Researcher: What surface of the target does the binder cover?

Modeller: A mostly helical face, rich in aspartate and glutamate, on a phosphate transport regulator from Candidatus Marsarchaeota group 2. The binder, an arginine-rich minibinder of 86 residues, lays its first two helices against it. Every structure and binding effect here is a computer prediction, not a measurement.

Researcher: The target's sequence is: MVLDRLRRLLVVGERKAFQGIGEILRIAKESNSVMKSMLSGDSGDLKAGQERIRLLEQKSDELCFDIKSNVINGAISPSIQDNLLACIELADDIVDAYHYAAREVNRAASLGLPGGARVRELDETLLDMLELADRALDMVSSMLEVEDSVGEGDFRRGIQKLEEEADNVKDAGFDRLYALSSSLHYTQFLHYTELLHKFDDILDACEDISDLIVQITSSVSS

The binder starts as: MSYIDEYIARLRRLLRIYLRNAIYLGRSYAEARRRLALAVAKVRRRGRRHGIDPRIVNAMIAAAARRFFRFFRHHGFRHRRRRRRR

This is the structural model for those sequences.
């Protein structure tokens, strides 16, 4: 098999940026795991889960600043630089989305009953979206390391399919939310609306990062 | 700012990046046009899936297309500088 050596075509600064993006995505995966525990009831302390995700978001912010500085100061063409900076910001936005969601879950819990009550059917929808996001994060991470253009293309298409599946899960979730709406407190309705949108944003960001990776690698291979 | 307004702003930012990629990363005018067409298709798909008013999506696409064709009318492909350096 003749391998297309995509990563060998990147300059040192570009490779380091890909490594940095991968580090942020590992933080996002840990945040996903904590969020799954918070929504599934495996965690008895929602405040502890929120604090863990806050610390992960802080770590991501610090990494994001350092990686951006290296991209700006590196020997990278302006066009590639713009794409890398966008990827870094999108990856950090994913971690920010988990932090937003963790705060929202803890805030809703503080309302007490009935306004803070969980709705099992909707939590199951949110957990489904988190599983799709976890798979998408794995595929983007793999895409950052893949050496051949066929493998890169396969990951890109797989991520797009996951984003499309997540959109469908979200739409079904909104249909269910509206079907339940007459029996929900206003704060329950708002809470689930916010989380459905926020988790969908994570899948969109994974697809957008994957597109930008292809833009970068296709530009160096030509 | 509403969720939809924020999403429109994000989509507009992304389209700007794709526009620059179409102008500066393609090896030929045909490739540049192909890259723009792919970006347009993605933006339309996202607009439909998020329920964004088609008029807003079409306006954003039209603005990007105008900038694309203005660039090549004034500069031509041969006068384009390579953007990848050091």
């Amino acid at each position: 098999m003749v391998l297309d050596r995509l990563r060998r075509l990147l300059v040192v600064g570009e490779r380091k940026a890909f490594q940095g993006i991968g580090e942020i995505l590992r933080i996002a995966k840990e945040s996903n795991s904590v969020m799954k525990s918070m929504l599934s009831g495996d965690s008895g302390d929602l405040k502890a889960g929120q604090e863990r995700i806050r610390l992960l978001e802080q770590k991501s912010d610090e990494l994001c600043f350092d990686i951006k500085s290296n991209v700006i100061n590196g020997a990278i063409s302006p066009s590639i630089q713009d794409n890398l900076l966008a990827c870094i910001e999108l990856a950090d936005d994913i971690v920010d989305a988990y932090h937003y969601a963790a705060r929202e879950v803890n805030r809703a819990a503080s309302l007490g009953l009935p306004g803070g009550a969980r709705v099992r059917e909707l939590d199951e929808t949110l957990l489904d979206m988190l599983e799709l996001a976890d798979r998408a994060l794995d595929m983007v991470s793999s895409m950052l390391e893949v050496e051949d253009s066929v493998g890169e293309g396969d990951f890109r298409r797989g991520i797009q399919k996951l984003e499309e599946e997540a959109d469908n899960v979200k739409d079904a979730g909104f249909d269910r939310l509206y079907a339940l709406s007459s029996s929900l407190h206003y704060t329950q309705f708002l809470h689930y609306t916010e989380l459905l949108h926020k988790f969908d944003d994570i899948l969109d960001a994974c697809e957008d990062i994957s597109d930008l990776i292809v833009q970068i690698t296709s530009s160096v291979s030509s | 700012m509403s969720y939809i307004d924020e999403y429109i702003a994000r989509l507009r930012r992304l389209l700007r990046i794709y526009l620059r990629n179409a102008i500066y990363l393609g090896r030929s005018y045909a490739e540049a046009r192909r890259r723009l067409a792919l970006a347009v298709a993605k933006v339309r798909r996202r607009g439909r899936r998020h329920g964004i008013d088609p008029r807003i999506v079409n306006a954003m696409i039209a603005a990007a297309a105008r900038r694309f064709f203005r660039f090549f009318r004034h500069h031509g492909f041969r006068h384009r500088r390579r953007r990848r350096r050091r």

How are mutations compared?

Modeller: Each round mutates the template, meaning the best design so far, and is judged against it. Mutations carry forward only if the variant becomes the template.

Researcher: What does H75N do to predicted binding?

Modeller: Nothing notable, and the template stays. The binder's His75, in helix 3, has no lasting contact with the target, and neither does asparagine.

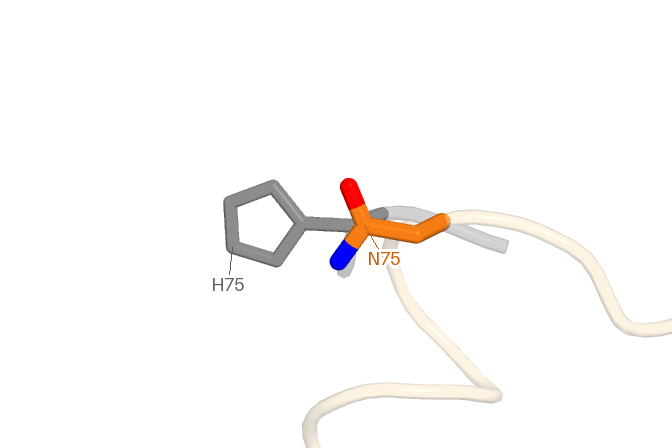
H75N has no target residue near enough to draw; close-ups show old side chains in gray, new ones in orange and target residues in blue. Only one of the repeated predictions is pictured each time, with dashes for its possible hydrogen bonds; only those that persist from model to model count as bonds in the text.

Researcher: Is the R45Y variant expected to keep, gain or lose binding?

Modeller: Likely to keep it, so the template is unchanged. Arg45, in the binder's helix 2, forms salt bridges with the target's Glu163 and Glu207, whereas tyrosine only grazes Glu163, Glu164 and Asp167. Those bridges seem dispensable, perhaps because neighboring basic residues reach the same acidic patch.

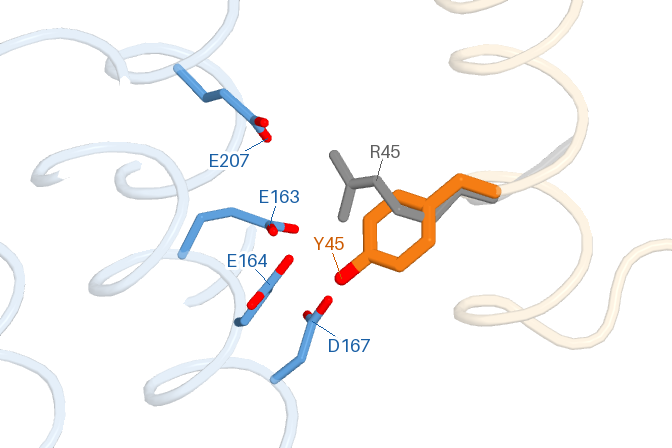
R45Y with the target's Glu163, Glu164, Asp167 and Glu207.

Researcher: Is modelled binding stronger or weaker with N21D/R86K?

Modeller: Much weaker, and both are discarded. The binder's Asn21, in helix 1, hydrogen-bonds to the target's Asn83 and Gln215. Aspartate still rests against Gln215 but bonds only to Asn83. It lacks the amide's hydrogen-bond donor and brings negative charge to an acidic face. Position 86, in the binder's tail, holds no contact either way, so N21D is the likelier cause, though it is not tested alone.

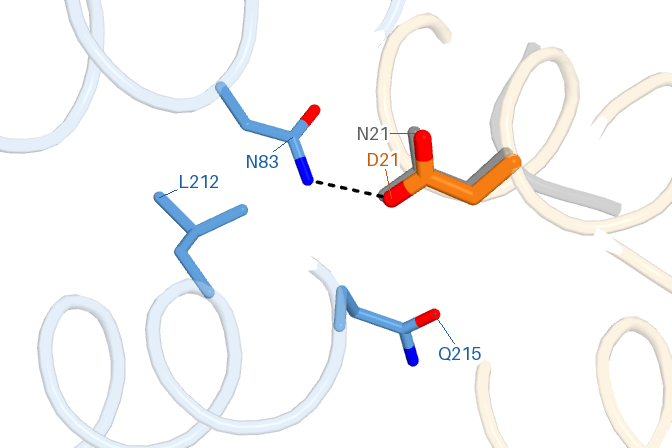
N21D with the target's Asn83, Leu212 and Gln215.

Researcher: Is L14A/R20Y bad news for predicted binding?

Modeller: Yes, very bad, and the pair is dropped. In the template's helix 1, Leu14 lies against the target's Asp208 and Arg20 forms a salt bridge with its Asp82. The variant cannot be placed reliably on the target, so there are no new contacts to read. Alanine removes bulk and tyrosine removes charge; either or both could matter.

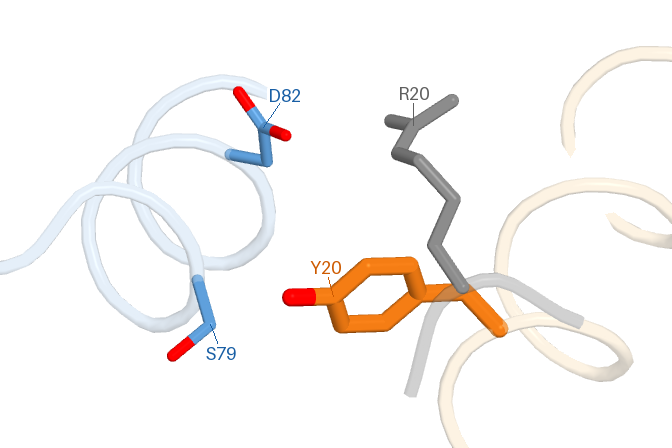
R20Y with the target's Ser79 and Asp82.

Researcher: Where does Y18E land relative to the template?

Modeller: Far below it in the predictions, so it is left behind. The binder's Tyr18, in helix 1, nestles against the target's Leu212. Glutamate hydrogen-bonds to the target's Gln215 but sits close to the negative Asp211. Charge repulsion and lost nonpolar contact plausibly outweigh both that bond and the extra contact that the binder's Arg20 makes with Asp82.

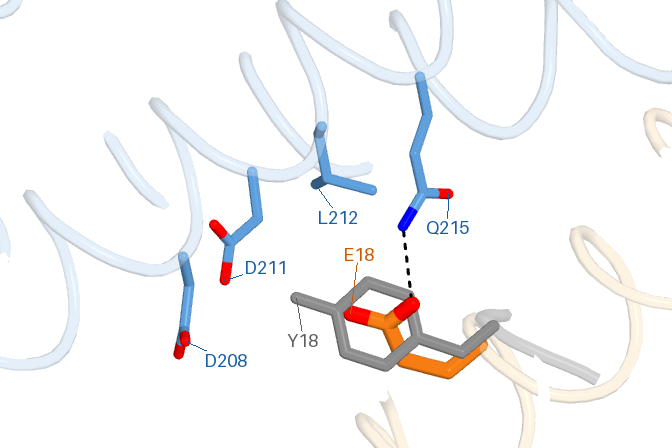
Y18E with the target's Asp208, Asp211, Leu212 and Gln215.

Researcher: What does R78F do to binding?

Modeller: Predicted binding holds steady, and the template stands. Position 78 is in the binder's tail, where neither arginine nor phenylalanine settles on the target. That may be why such different side chains fare alike.

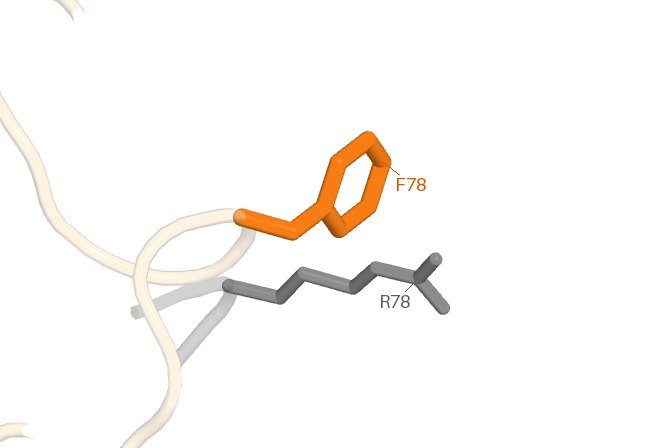
R78F, with no target residue close enough to show.

Researcher: Is Y7Q expected to keep, gain or lose binding?

Modeller: Likely to gain, and this variant becomes the template. Tyr7, in the binder's helix 1, hydrogen-bonds to the target's Asp204; the slimmer, more flexible glutamine bonds to Asp201 instead. Elsewhere, the binder's Arg27 gains a hydrogen bond to the backbone of the target's Ser219, Arg45 a salt bridge with Glu164, and Arg49 contact with Glu163, while Arg46 loses its bond to the Asp204 backbone. The benefit may come from this wider resettling as much as from glutamine's own bond.

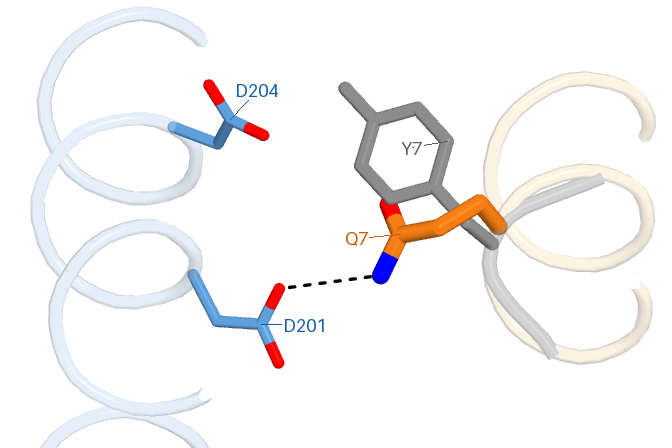
Y7Q with the target's Asp201 and Asp204.

Researcher: With Y18L/R27H, is predicted binding stronger or weaker?

Modeller: Neither; about equal, so the Y7Q template stays. Here the binder's Tyr18 hydrogen-bonds to the target's Asp211 and leans on Gln215; leucine keeps only the Gln215 contact. In the loop after helix 1, His27 retains arginine's bond to the target's Ser219 backbone and also lies against Ser222. The binder's Lys42 gains a salt bridge with Glu207. These gains and losses may offset each other.

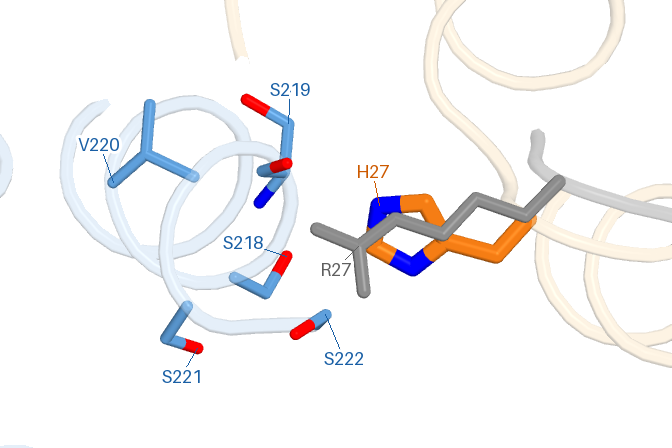
R27H with the target's Ser218, Ser219, Val220, Ser221 and Ser222.

Researcher: Is R20K bad news for binding?

Modeller: No, neither good nor bad in the model, and the template keeps arginine. Lysine at this helix 1 position preserves the salt bridge with the target's Asp82, suggesting that either positive side chain serves.

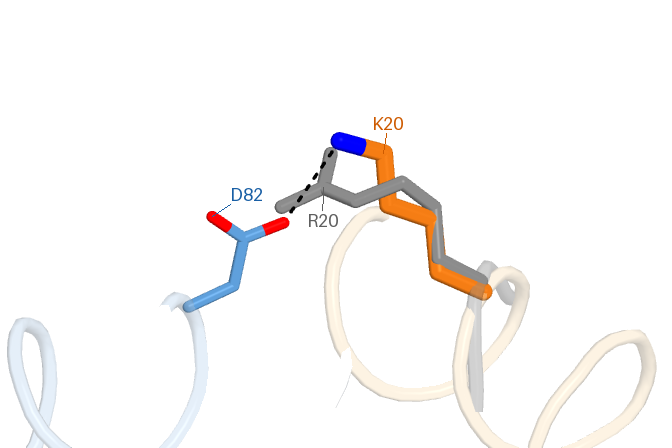
R20K with the target's Asp82.

Researcher: Where does R10K/E31H land against the template?

Modeller: It is predicted to fall below it and is set aside. The binder's Arg10, in helix 1, forms a salt bridge with the target's Asp201 but sits near the positive Lys198. Lysine keeps the bridge without that unfavorable neighbor. Position 31, in the binder's helix 2, has no persistent contact as glutamate or histidine. The contacts do not explain the loss.

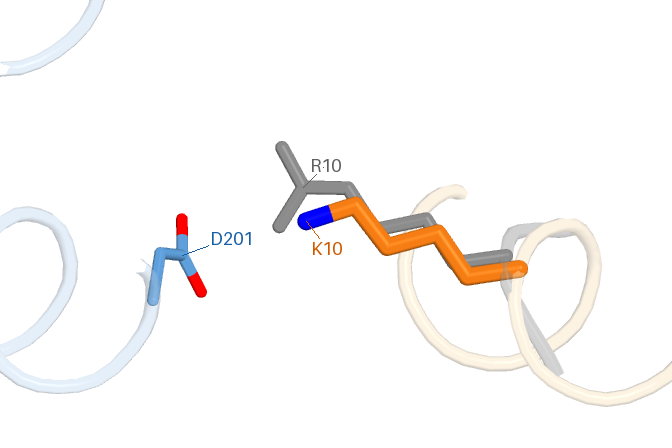
R10K with the target's Asp201.

Researcher: What does R27H/R49K do to binding?

Modeller: It strengthens predicted binding, and both mutations join Y7Q in the template. The binder's His27 keeps the bond to the target's Ser219 backbone, and adds a hydrogen bond and close contact with Ser222. In helix 2, Arg49 forms salt bridges with the target's Glu163, Asp167, Asp200 and Asp204. Lysine loses the Asp167 bridge and the snug fit against Glu163, but keeps the other bridges and still touches Asp167. Both side chains sit near the target's positive Lys170.

Histidine's fit at the serines is an appealing explanation, but R27H brings no gain alongside Y18L, and neither mutation is tested alone. The credit belongs to the pair.

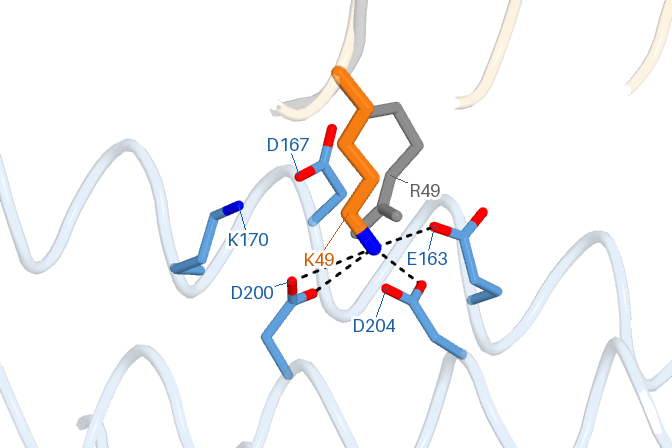
R49K with the target's Glu163, Asp167, Lys170, Asp200 and Asp204.

Researcher: Is D5E/A9V expected to keep, gain or lose binding?

Modeller: Likely to keep it, and neither is adopted. Both positions are in the binder's helix 1, without stable target contacts before or after. Elsewhere, the binder's Tyr3 gains a hydrogen bond to the target's Asp201, and Tyr18 moves against Asp211 while Lys42 eases away from it, with no apparent net effect.

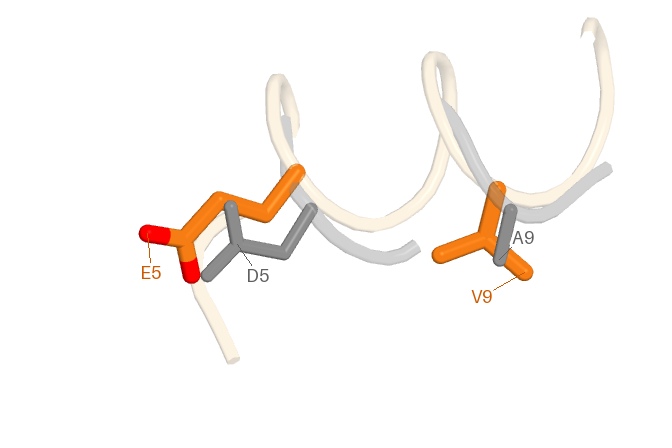
D5E/A9V, with no target residue within drawing range.

Researcher: And R10K alone: stronger or weaker?

Modeller: Neither; computed binding is about equal, and Arg10 stays. In this template the binder's Arg10 has no regular partner, while lysine forms a salt bridge with the target's Asp201, to no clear benefit. This casts suspicion on E31H for the earlier loss, but the template has changed since, so the comparison is not clean.

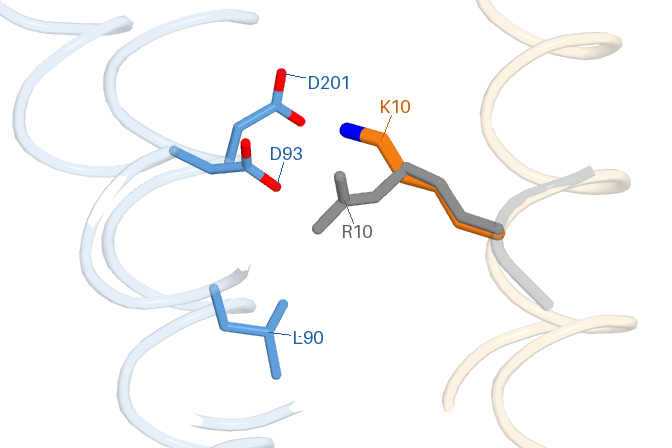
R10K with the target's Leu90, Asp93 and Asp201.

Researcher: Is Y18L by itself bad news for binding?

Modeller: No, it is predicted to be neutral, and the template holds. The binder's Tyr18 now only brushes the target's Asp208, Asp211 and Leu212, while leucine rests on Gln215. The binder's Arg45 and Lys49 also settle against Gln160 and Glu163, respectively. With leucine tolerated and glutamate very costly, position 18 seems to need an uncharged, fairly nonpolar side chain more than it needs a ring.

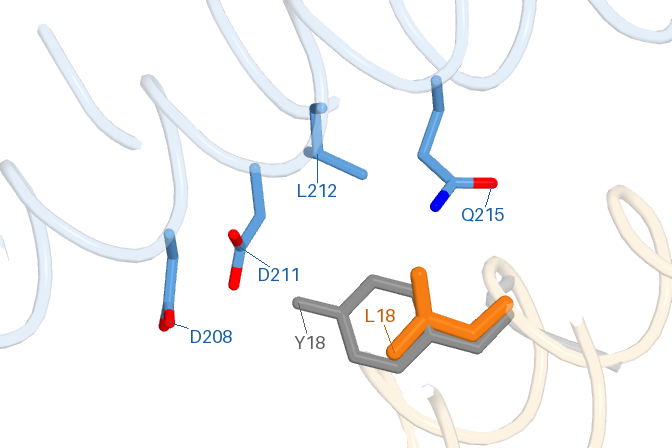
Y18L with the target's Asp208, Asp211, Leu212 and Gln215.

Researcher: Where does N21L/Y24M land relative to the template?

Modeller: Far below it in the model, so neither is kept. Leucine at binder position 21 touches the target's Asn83 but cannot make asparagine's hydrogen bonds to Asn83 and Gln215. Further along helix 1, methionine fits against the target's Ser79, which Tyr24 only skims. Both variants that replace Asn21 fare much worse, which points to its amide, although each carries a second mutation.

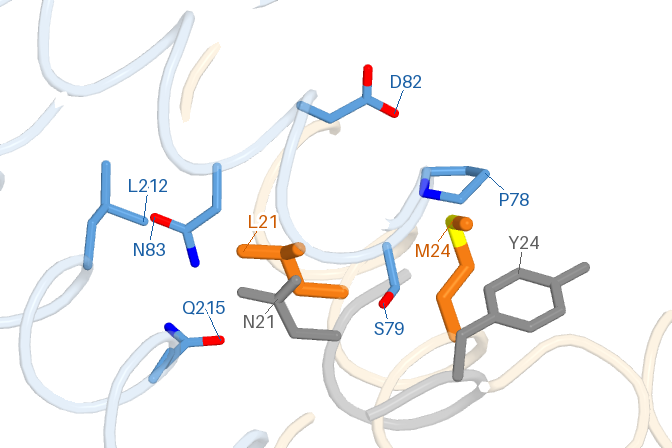
N21L/Y24M with the target's Pro78, Ser79, Asp82, Asn83, Leu212 and Gln215.

Researcher: What does L38D do to binding?

Modeller: Nothing notable is predicted, and the template stays. Position 38, in the binder's helix 2, maintains no target contact as leucine or aspartate. Added negative charge seems tolerable here, presumably because it does not press against the target's acids.

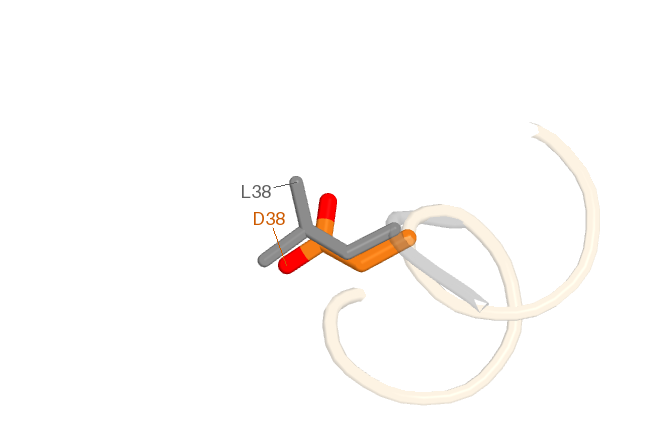
L38D, with no target residue near enough to include.

Researcher: Which design is best overall?

Modeller: Y7Q/R27H/R49K, which is predicted to bind far better than the start and has a confidently modelled interface. Its sequence is: MSYIDEQIARLRRLLRIYLRNAIYLGHSYAEARRRLALAVAKVRRRGRKHGIDPRIVNAMIAAAARRFFRFFRHHGFRHRRRRRRR

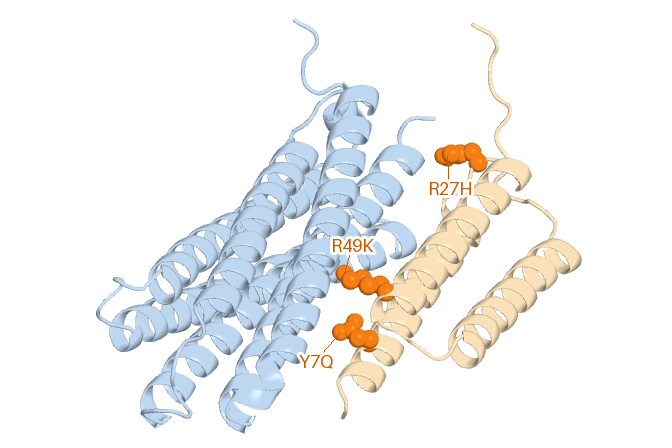
The whole final complex, with the target in pale blue, the binder in pale orange and side chains that differ from the start as orange spheres.

Researcher: What does this target want from a binder?

Modeller: The predictions favor positive side chains on helix 2 facing the target's acids. The binder's Lys42 pairs with Asp208 and Asp211, Arg46 with Asp204, Glu207 and Asp208, and Lys49 with Glu163, Asp200 and Asp204. Arg45 joins them but appears replaceable. Arg35 hydrogen-bonds to Gln215 and Ser218, and His50 to Asp204. Of these binder positions, only 45 and 49 are varied, so the rest are supported by contacts alone.

On helix 1, they favor glutamine at 7 for the target's Asp201, arginine or lysine at 20 for Asp82, and asparagine at 21 linking Asn83 and Gln215. Tyrosine or leucine suits 18, while Tyr3, Leu14 and Leu25 supply close packing. Histidine at 27, together with Lys49, is favored beside the target's terminal serines.

They argue against an acid at binder position 18, against replacing the amide at 21, and against giving up Leu14 and Arg20 together. Mutations confined to positions without target contacts leave predicted binding about where it is.